# Redesigning a minibinder against an Actinomycetes O-methyltransferase

The target is an O-methyltransferase from Actinomycetes.

Target sequence: MTEKATPRDVDALLDRTLVGDDPALAEALRASEAAGLPSIAVSAQQGKFLNLLATATGAKRILEVGTLGGYSTIWLARAVGAGGAVVTLEYEPKHAEVAKANLERAGVADRVQVHVAPP

Starting binder: GARMVMFVRFNEGGYRSAFLLIEDENGDYFLINFKRYAEDAEDNDEEWIEAILESLNSPDDYDGEADEIYDEAREFLEELLEQLRSQ

Modelled complex:
């Protein structure tokens, strides 16, 4: 006998289906939350959409405004590959610090430039 | 010049996102992913473009490290804003 699925149950299913077991993405979310960043990152569905869009178009140049903890940045960086570039702007130094660590752990830091807002 | 292929907006939790897909003059693609806190509603495309441009308003003093991505994005967005205001 099964209970009716809740919206949270549906989100969990979509995450498993679209993302699967991805330690780098999971750690980016965990580390961001532990550092007190806003708990609301782009969803796994939105991150996957960005990745697929960049991949399908062959985009090699991506500009992101609003790095936060780097979750979507990881998706974008994976899409452009080692020969591409992602430039991401963040106004909060604490967010940028967390993002840089997450990008390093995800193995994509070589193609991402995190710029903190000018003084 | 360059043209906008896709302009998609999302509301996600406490954030609002805009994705712009731009095809440049060479047929290459350029992507802008813009996020901001959802405290203020941006009701139209013009206001979103203005917000993105304001976020990209860096001092002109970054000459040796200038990223062509910044310059290209600013140029395209300014052109798009001008087109929107002329309608």
């Amino acid at each position: 006998m099964t209970e009716k699925a809740t919206p949270r149950d549906v989100d969990a299913l979509l995450d498993r289906t679209l993302v699967g077991d991805d330690p780098a993405l999971a750690e980016a979310l965990r580390a961001s939350e532990a550092a007190g960043l806003p708990s609301i990152a782009v969803s796994a569905q939105q991150g996957k959409f960005l990745n697929l869009l960049a991949t399908a178009t062959g985009a090699k140049r991506i500009l992101e405004v609003g790095t936060l903890g780097g979750y979507s940045t990881i998706w974008l960086a994976r899409a452009v590959g080692a020969g591409g570039a992602v430039v991401t702007l963040e106004y909060e130094p604490k967010h940028a610090e967390v993002a840089k660590a997450n990008l390093e752990r995800a193995g994509v830091a070589d193609r991402v430039q995190v710029h903190v807002a000018p003084p | 010049g360059a043209r906008m292929v896709m302009f998609v907006r999302f509301n996600e939790g406490g954030y609002r996102s805009a994705f712009l897909l731009i095809e440049d003059e060479n047929g290459d693609y350029f992507l802008i992913n813009f996020k901001r806190y959802a405290e203020d509603a941006e009701d139209n495309d013009e206001e979103w473009i203005e917000a993105i441009l304001e976020s990209l308003n860096s001092p002109d003093d970054y000459d040796g490290e200038a990223d062509e991505i910044y310059d290209e994005a600013r140029e395209f967005l300014e052109e798009l804003l001008e087109q929107l205001r002329s309608q």

All structures and effects on binding described here are computed, not measured.

## p.Pro59Gly + p.Glu72Tyr

Each candidate is compared with the template, the best design so far. Binder Pro59 has no stable target contact, while Glu72 forms a salt bridge with target Arg61. What happens when they become glycine and tyrosine?

Result: Predicted binding is essentially unchanged, and the template stays. Neither new residue holds a contact, and binder Asp24 also loses its bridge to Arg61, so these charge pairs seem dispensable.

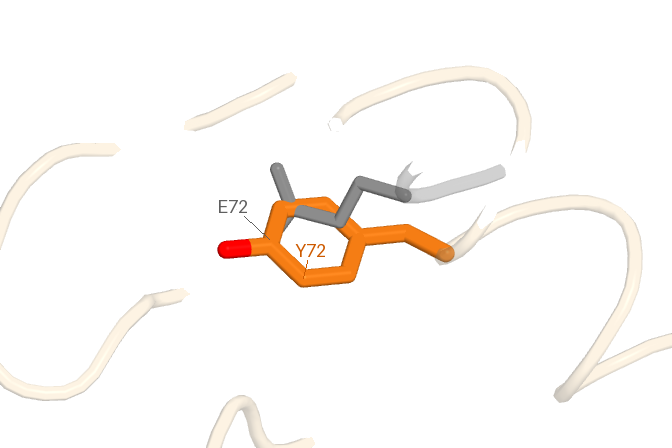
The p.Glu72Tyr site, with no target residue near enough to draw; close-ups show old side chains gray, new ones orange and target residues blue. Only one of the repeated predictions is pictured each time, with dashes for its possible hydrogen bonds; the description keeps to bonds found in a majority of the models.

## p.Tyr29Phe + p.Lys35Arg

Binder Tyr29 rests on target Thr57 and Ala59. Lys35 forms a salt bridge with target Glu64 and hydrogen-bonds to Val65, Gly66 and Ser72. Do conservative replacements matter here?

Result: The candidate is neither a better nor a poorer predicted binder. Phe29 keeps the packing, suggesting the hydroxyl is unnecessary. Arg35 retains the Val65 backbone bond but turns toward target Ile40 and Val42, perhaps offsetting its losses.

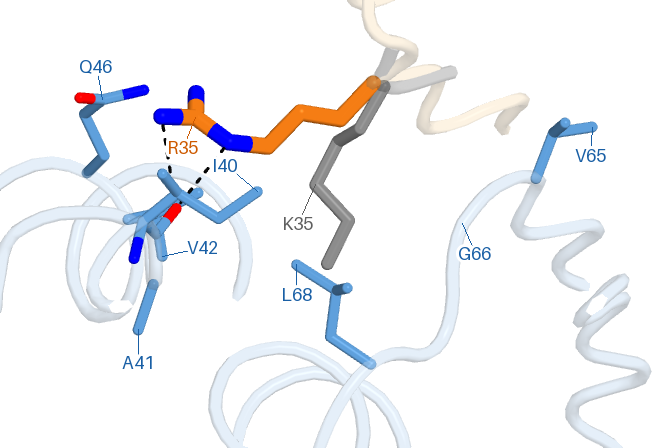
p.Lys35Arg among target Ile40, Val42, Val65 and Gly66.

## p.Asp24Glu + p.Ile32Phe + p.Phe34Val

Binder Asp24 pairs with target Arg61, Ile32 grazes Leu63, and Phe34 lies against Val65. Does resizing all three help?

Result: The replacements are predicted to destabilize the complex. Glu24 keeps the salt bridge, Phe32 packs against Leu63 and Val34 still meets Val65, so the contacts leave the loss unexplained.

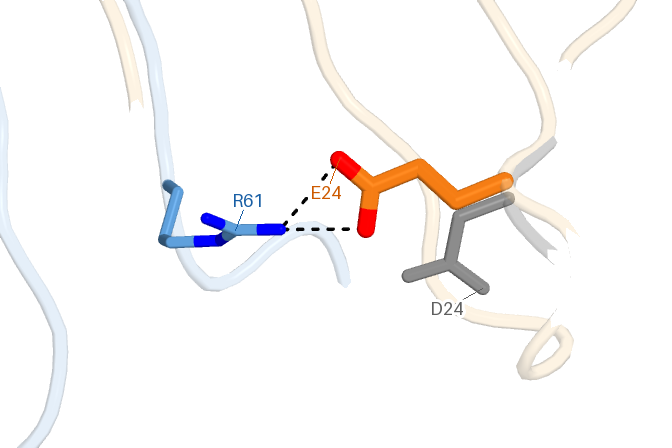
p.Asp24Glu beside target Arg61.

## p.Phe19Tyr + p.Phe30Thr + p.Glu65Phe

Binder Phe19 sits on target helix residues Gln46, Phe49 and Leu50. Phe30 leans on target Arg61, and Glu65 brushes Gln113. How does this redistribution of aromatic rings fare?

Result: This is a poorer predicted binder. Tyr19 hydrogen-bonds to Gln46, Thr30 nearly lets go of Arg61, and Phe65 settles on target Arg61, Ile62, Leu63 and Val87. The binder shifts and its Leu31 loses a backbone bond to Arg61, so the new packing may come at the expense of strand pairing.

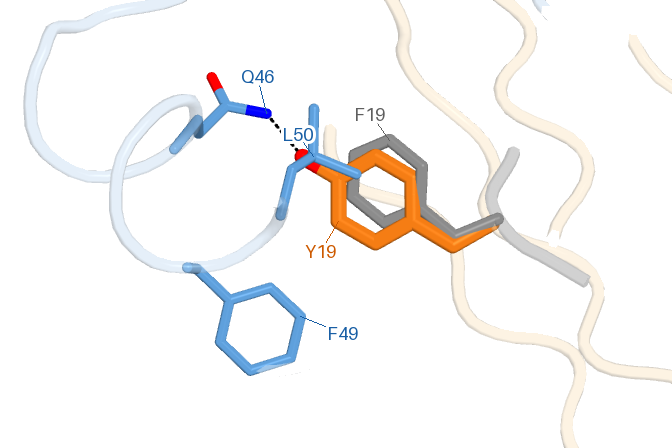
p.Phe19Tyr with target Gln46, Phe49 and Leu50.

## p.Phe19Tyr + p.Leu31Glu

Binder Leu31 pairs its backbone with target Arg61 and Leu63 and packs against Ile62. What follows if it becomes acidic while Phe19, on the target helix, again becomes tyrosine?

Result: The pair is predicted to destabilize the complex severely. Glu31 still meets Ile62 but loses the Arg61 backbone bond, and Tyr19 moves onto target Leu50 and Leu53. Burying a charge among hydrophobic side chains is a likely cost, though tyrosine may contribute.

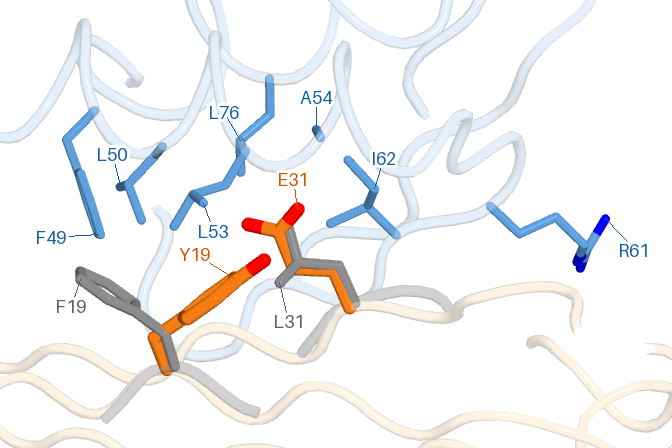
p.Leu31Glu and p.Phe19Tyr near target Phe49, Leu50, Leu53 and Ile62.

## p.Phe19Leu + p.Leu31Arg

Can a positive charge replace binder Leu31 against target Ile62, with leucine replacing Phe19 against Gln46, Phe49 and Leu50?

Result: The candidate is a far poorer predicted binder, with no reliable placement from which to read contacts. Both charges have now fared badly at position 31, which suggests it needs a nonpolar side chain, though neither was tested alone.

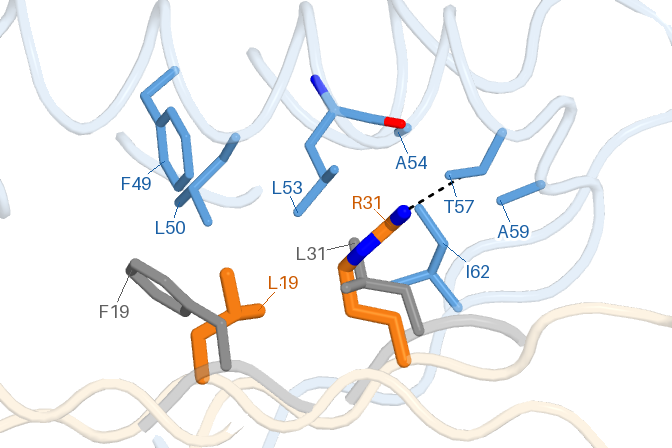
p.Leu31Arg and p.Phe19Leu near target Phe49, Leu50, Leu53 and Ile62.

## p.Tyr15Phe + p.Asn33Gln + p.Ile69Lys

Binder Tyr15 covers target Ile40 and Leu68, and Ile69 touches Arg61 and Leu63. Asn33 pairs with the backbone of target Leu63 and Val65, hydrogen-bonds to Glu64, and packs against Leu50 and Leu76. Is there room for these replacements?

Result: Together they are predicted to destabilize the complex greatly. Phe15 keeps only Ile40, and Lys69 only Arg61. Gln33 reaches target Ser72 but loses the bonds to Leu63 and Glu64, while binder Leu31 loses its bond to Arg61. The strand pairing appears to loosen.

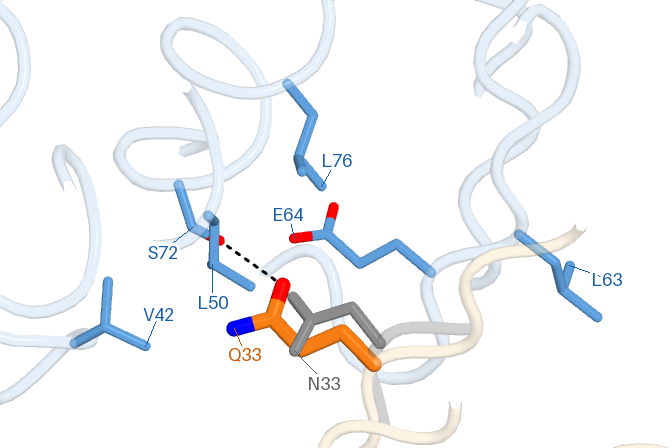
p.Asn33Gln among target Leu50, Leu63, Glu64, Ser72 and Leu76.

## p.Tyr15Leu + p.Lys35Arg

How much depends on binder Tyr15 covering target Ile40 and Leu68, and on Lys35 pairing with Glu64?

Result: The replacements are predicted to leave the complex about as stable. Leu15 only skims target Ala41 and Val42. Arg35 gives up the salt bridge but packs against Val42 and Leu68 and keeps the bonds to Val65, Gly66 and Ser72. Neither the ring nor the bridge looks essential.

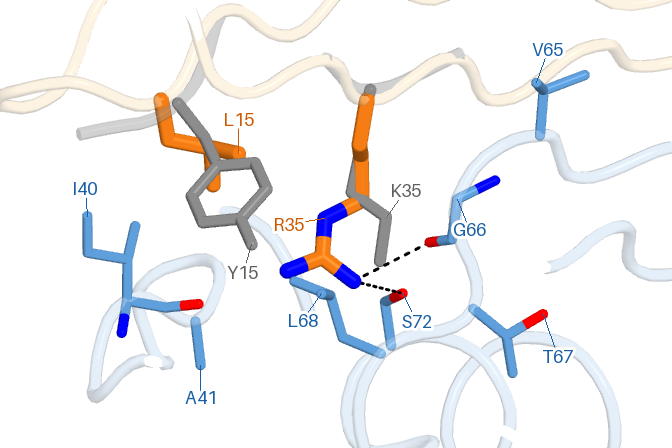
p.Lys35Arg and p.Tyr15Leu near target Ile40, Ala41, Gly66, Leu68 and Ser72.

## p.Phe19Trp + p.Pro59Ala

Binder Phe19 lies on target Gln46, Phe49 and Leu50, while Pro59 has no lasting partner. What do tryptophan and alanine do here?

Result: The candidate is a better predicted binder and becomes the template. Trp19 covers the same residues, and Ala59 now meets target Leu89. Removing proline may let the binder's helix settle against the target, although the larger ring could also account for the gain.

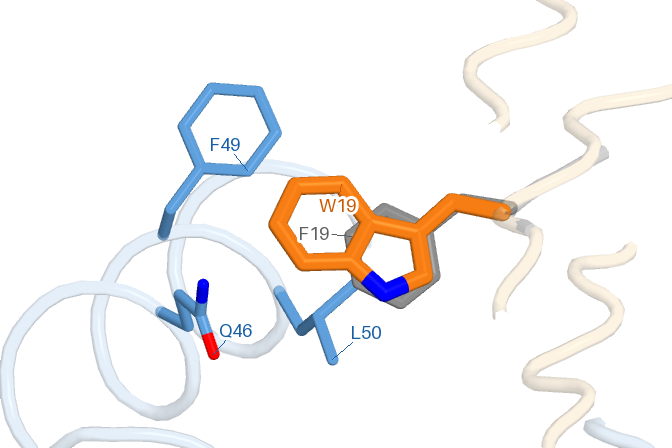
p.Phe19Trp with target Gln46, Phe49 and Leu50.

## p.Leu21Gly + p.Ile32Thr

In this template, binder Leu21 packs against target Thr57, and Ile32 against Leu63. Can these strand positions take glycine and threonine?

Result: A far poorer predicted binder emerges, with no trustworthy binding arrangement. Both replacements remove hydrophobic surface, and glycine tends to weaken strands, so the binder's own sheet may suffer along with the interface.

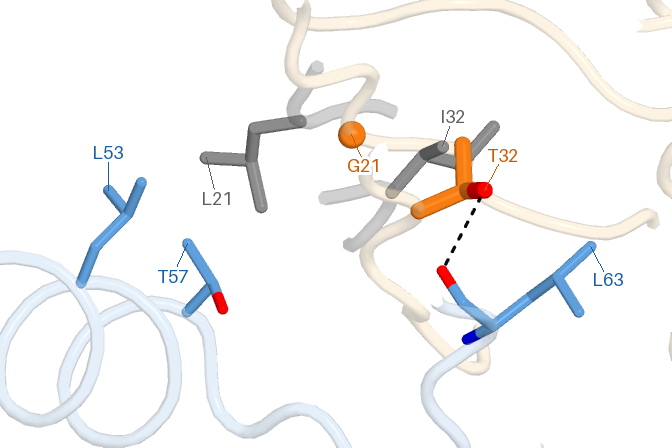
p.Ile32Thr and p.Leu21Gly near target Leu53, Thr57 and Leu63.

## p.Asp28Glu + p.Ser58Ala

Neither binder Asp28, in a strand, nor Ser58, in a helix, touches the target consistently. Does replacing them make a difference?

Result: The pair is predicted to stabilize the complex and is carried forward. The new residues make no stable contact either, so any explanation is indirect: alanine favors helices more than serine, and glutamate suits strands better than aspartate.

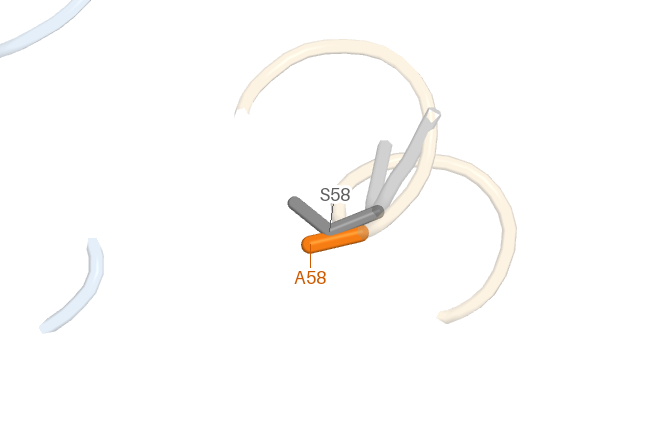
The p.Ser58Ala site, with no target residue near enough to draw.

## p.Tyr15Arg + p.Glu65Leu

Binder Tyr15 now rests on target Ile40, while Glu65, in a loop, brushes Gln113 and His115. What comes of arginine and leucine here?

Result: This candidate is a much poorer predicted binder. Arg15 meets target Ala41, and Leu65 finds no partner. Nearby, binder Tyr62, Asp63 and Asp67 lose contacts with target Leu89, Val116 and Val87, respectively. A hydrophobic residue at 65 may disturb this loop.

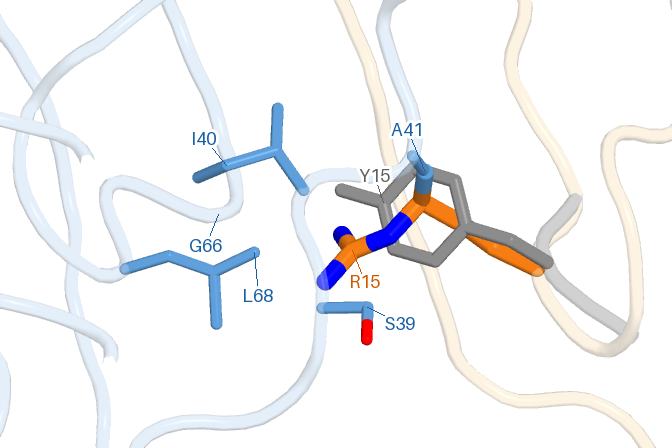
p.Tyr15Arg near target Ser39, Ile40, Ala41 and Leu68.

## p.Tyr15Arg + p.Ile69Tyr

Binder Ile69 nestles against target Arg61, Ile62, Leu63 and Val87. Can tyrosine take its place, with arginine again replacing Tyr15 beside target Ile40?

Result: The combination is predicted to destabilize the complex. Arg15 keeps Ile40, but Tyr69 holds no contact, the binder shifts, and its Asn33 parts from target Glu64. As with lysine earlier, a longer, more polar side chain seems to fit position 69 badly.

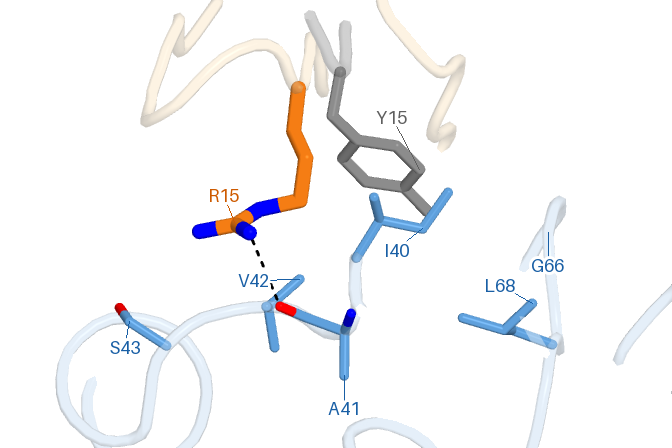
p.Tyr15Arg near target Ile40, Ala41, Val42 and Ser43.

## p.Phe10Met + p.Asn33Gln

Binder Phe10 grazes target Gln46. Asn33 pairs with the target strand, hydrogen-bonds to Glu64 and touches Leu76. How do methionine and glutamine compare?

Result: They make a poorer predicted binder. Met10 packs against Gln46. Gln33 keeps its backbone bonds this time, but again trades Glu64 for target Ser72 and leaves Leu76. Asparagine's shorter reach probably suits this site.

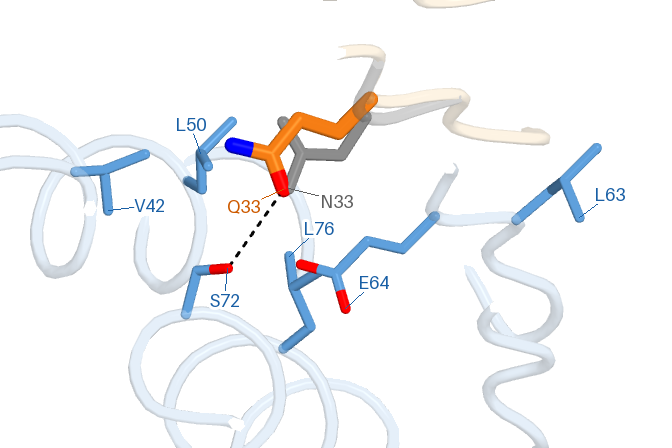
p.Asn33Gln with target Leu63, Glu64, Ser72 and Leu76.

## p.Leu56Met + p.Asp63Glu

Binder Leu56 packs against target Leu63, and binder Asp63 shares a backbone bond with target Val116. Do longer side chains change anything?

Result: The candidate is a comparable predicted binder, so the template stays. Met56 additionally reaches target Leu89, while Glu63 loses the backbone bond and only skims His115. Gain and loss may cancel.

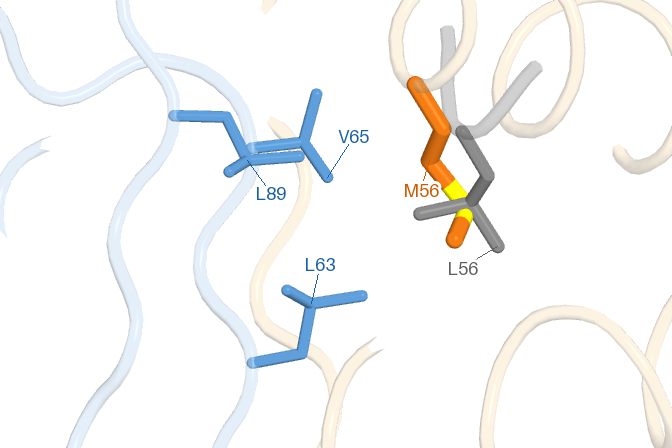
p.Leu56Met with target Leu63, Val65 and Leu89.

## p.Tyr15Arg + p.Trp19Leu + p.Tyr70Ser

Binder Tyr15 touches target Ile40, and Trp19 covers Gln46, Phe49 and Leu50. Tyr70 packs against target Val87, Leu89 and His115, hydrogen-bonding to the last. What if all three aromatic residues go?

Result: The replacements are predicted to stabilize the complex and are kept. Arg15 retains Ile40, Leu19 spans target Phe49, Leu50 and Leu53, and Ser70 makes only glancing contact. Binder Phe10 gains Phe49, and Glu12 hydrogen-bonds to target Ser43. Less bulk may allow closer seating, though no single replacement can be credited. Arg15 and Leu19 also appeared in poorer candidates, so context evidently matters.

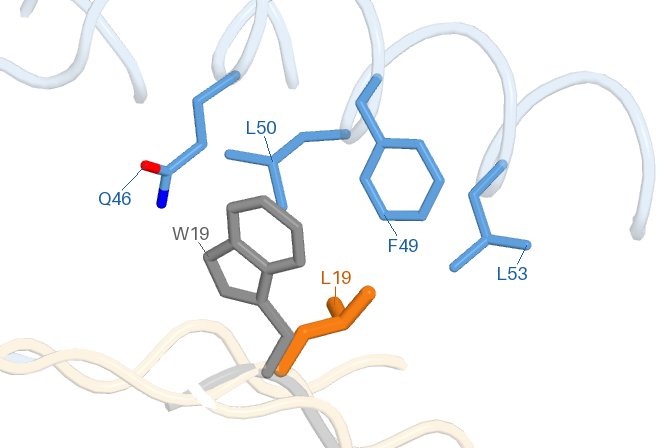
p.Trp19Leu with target Gln46, Phe49, Leu50 and Leu53.

## What the target wants

The best design carries p.Tyr15Arg + p.Phe19Leu + p.Asp28Glu + p.Ser58Ala + p.Pro59Ala + p.Tyr70Ser. It is a far better predicted binder than the start, with a confidently modelled interface.

Final binder: GARMVMFVRFNEGGRRSALLLIEDENGEYFLINFKRYAEDAEDNDEEWIEAILESLNAADDYDGEADEISDEAREFLEELLEQLRSQ

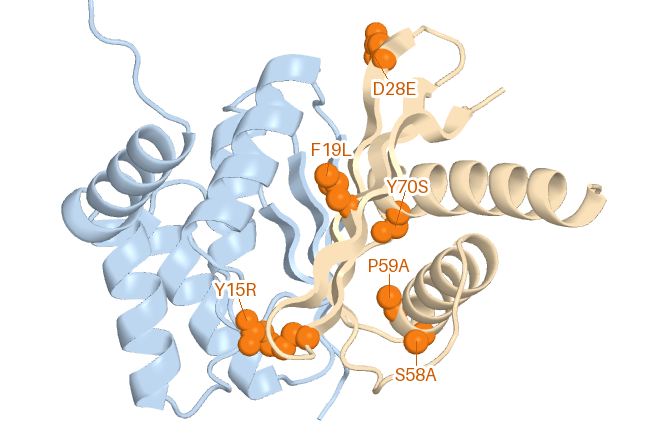
The final complex, target pale blue and binder pale orange, with side chains changed from the start as orange spheres.

The predictions favor a binder strand, residues 29 to 35, that pairs with target Arg61, Leu63 and Val65. Along it they favor leucine at 31 against target Leu53, Ala54 and Ile62, asparagine at 33 bonding to Glu64, and lysine or arginine at 35.

Hydrophobic packing flanks this pairing. Binder position 19 takes leucine, phenylalanine or tryptophan against target Phe49 and Leu50, and Leu21 covers Thr57. Binder Ile32, Ile69 and leucine or methionine at 56 meet target Leu63, while Ala59 meets Leu89. Position 15 needs no ring, and salt bridges to target Arg61 appear optional.

The predictions disfavor charge at binder position 31, glutamine at 33, tyrosine at 19, hydrophobic residues at 65, lysine or tyrosine at 69, and trimming 21 and 32 together. Each warning comes from combined replacements, so the blame on any one position remains an inference.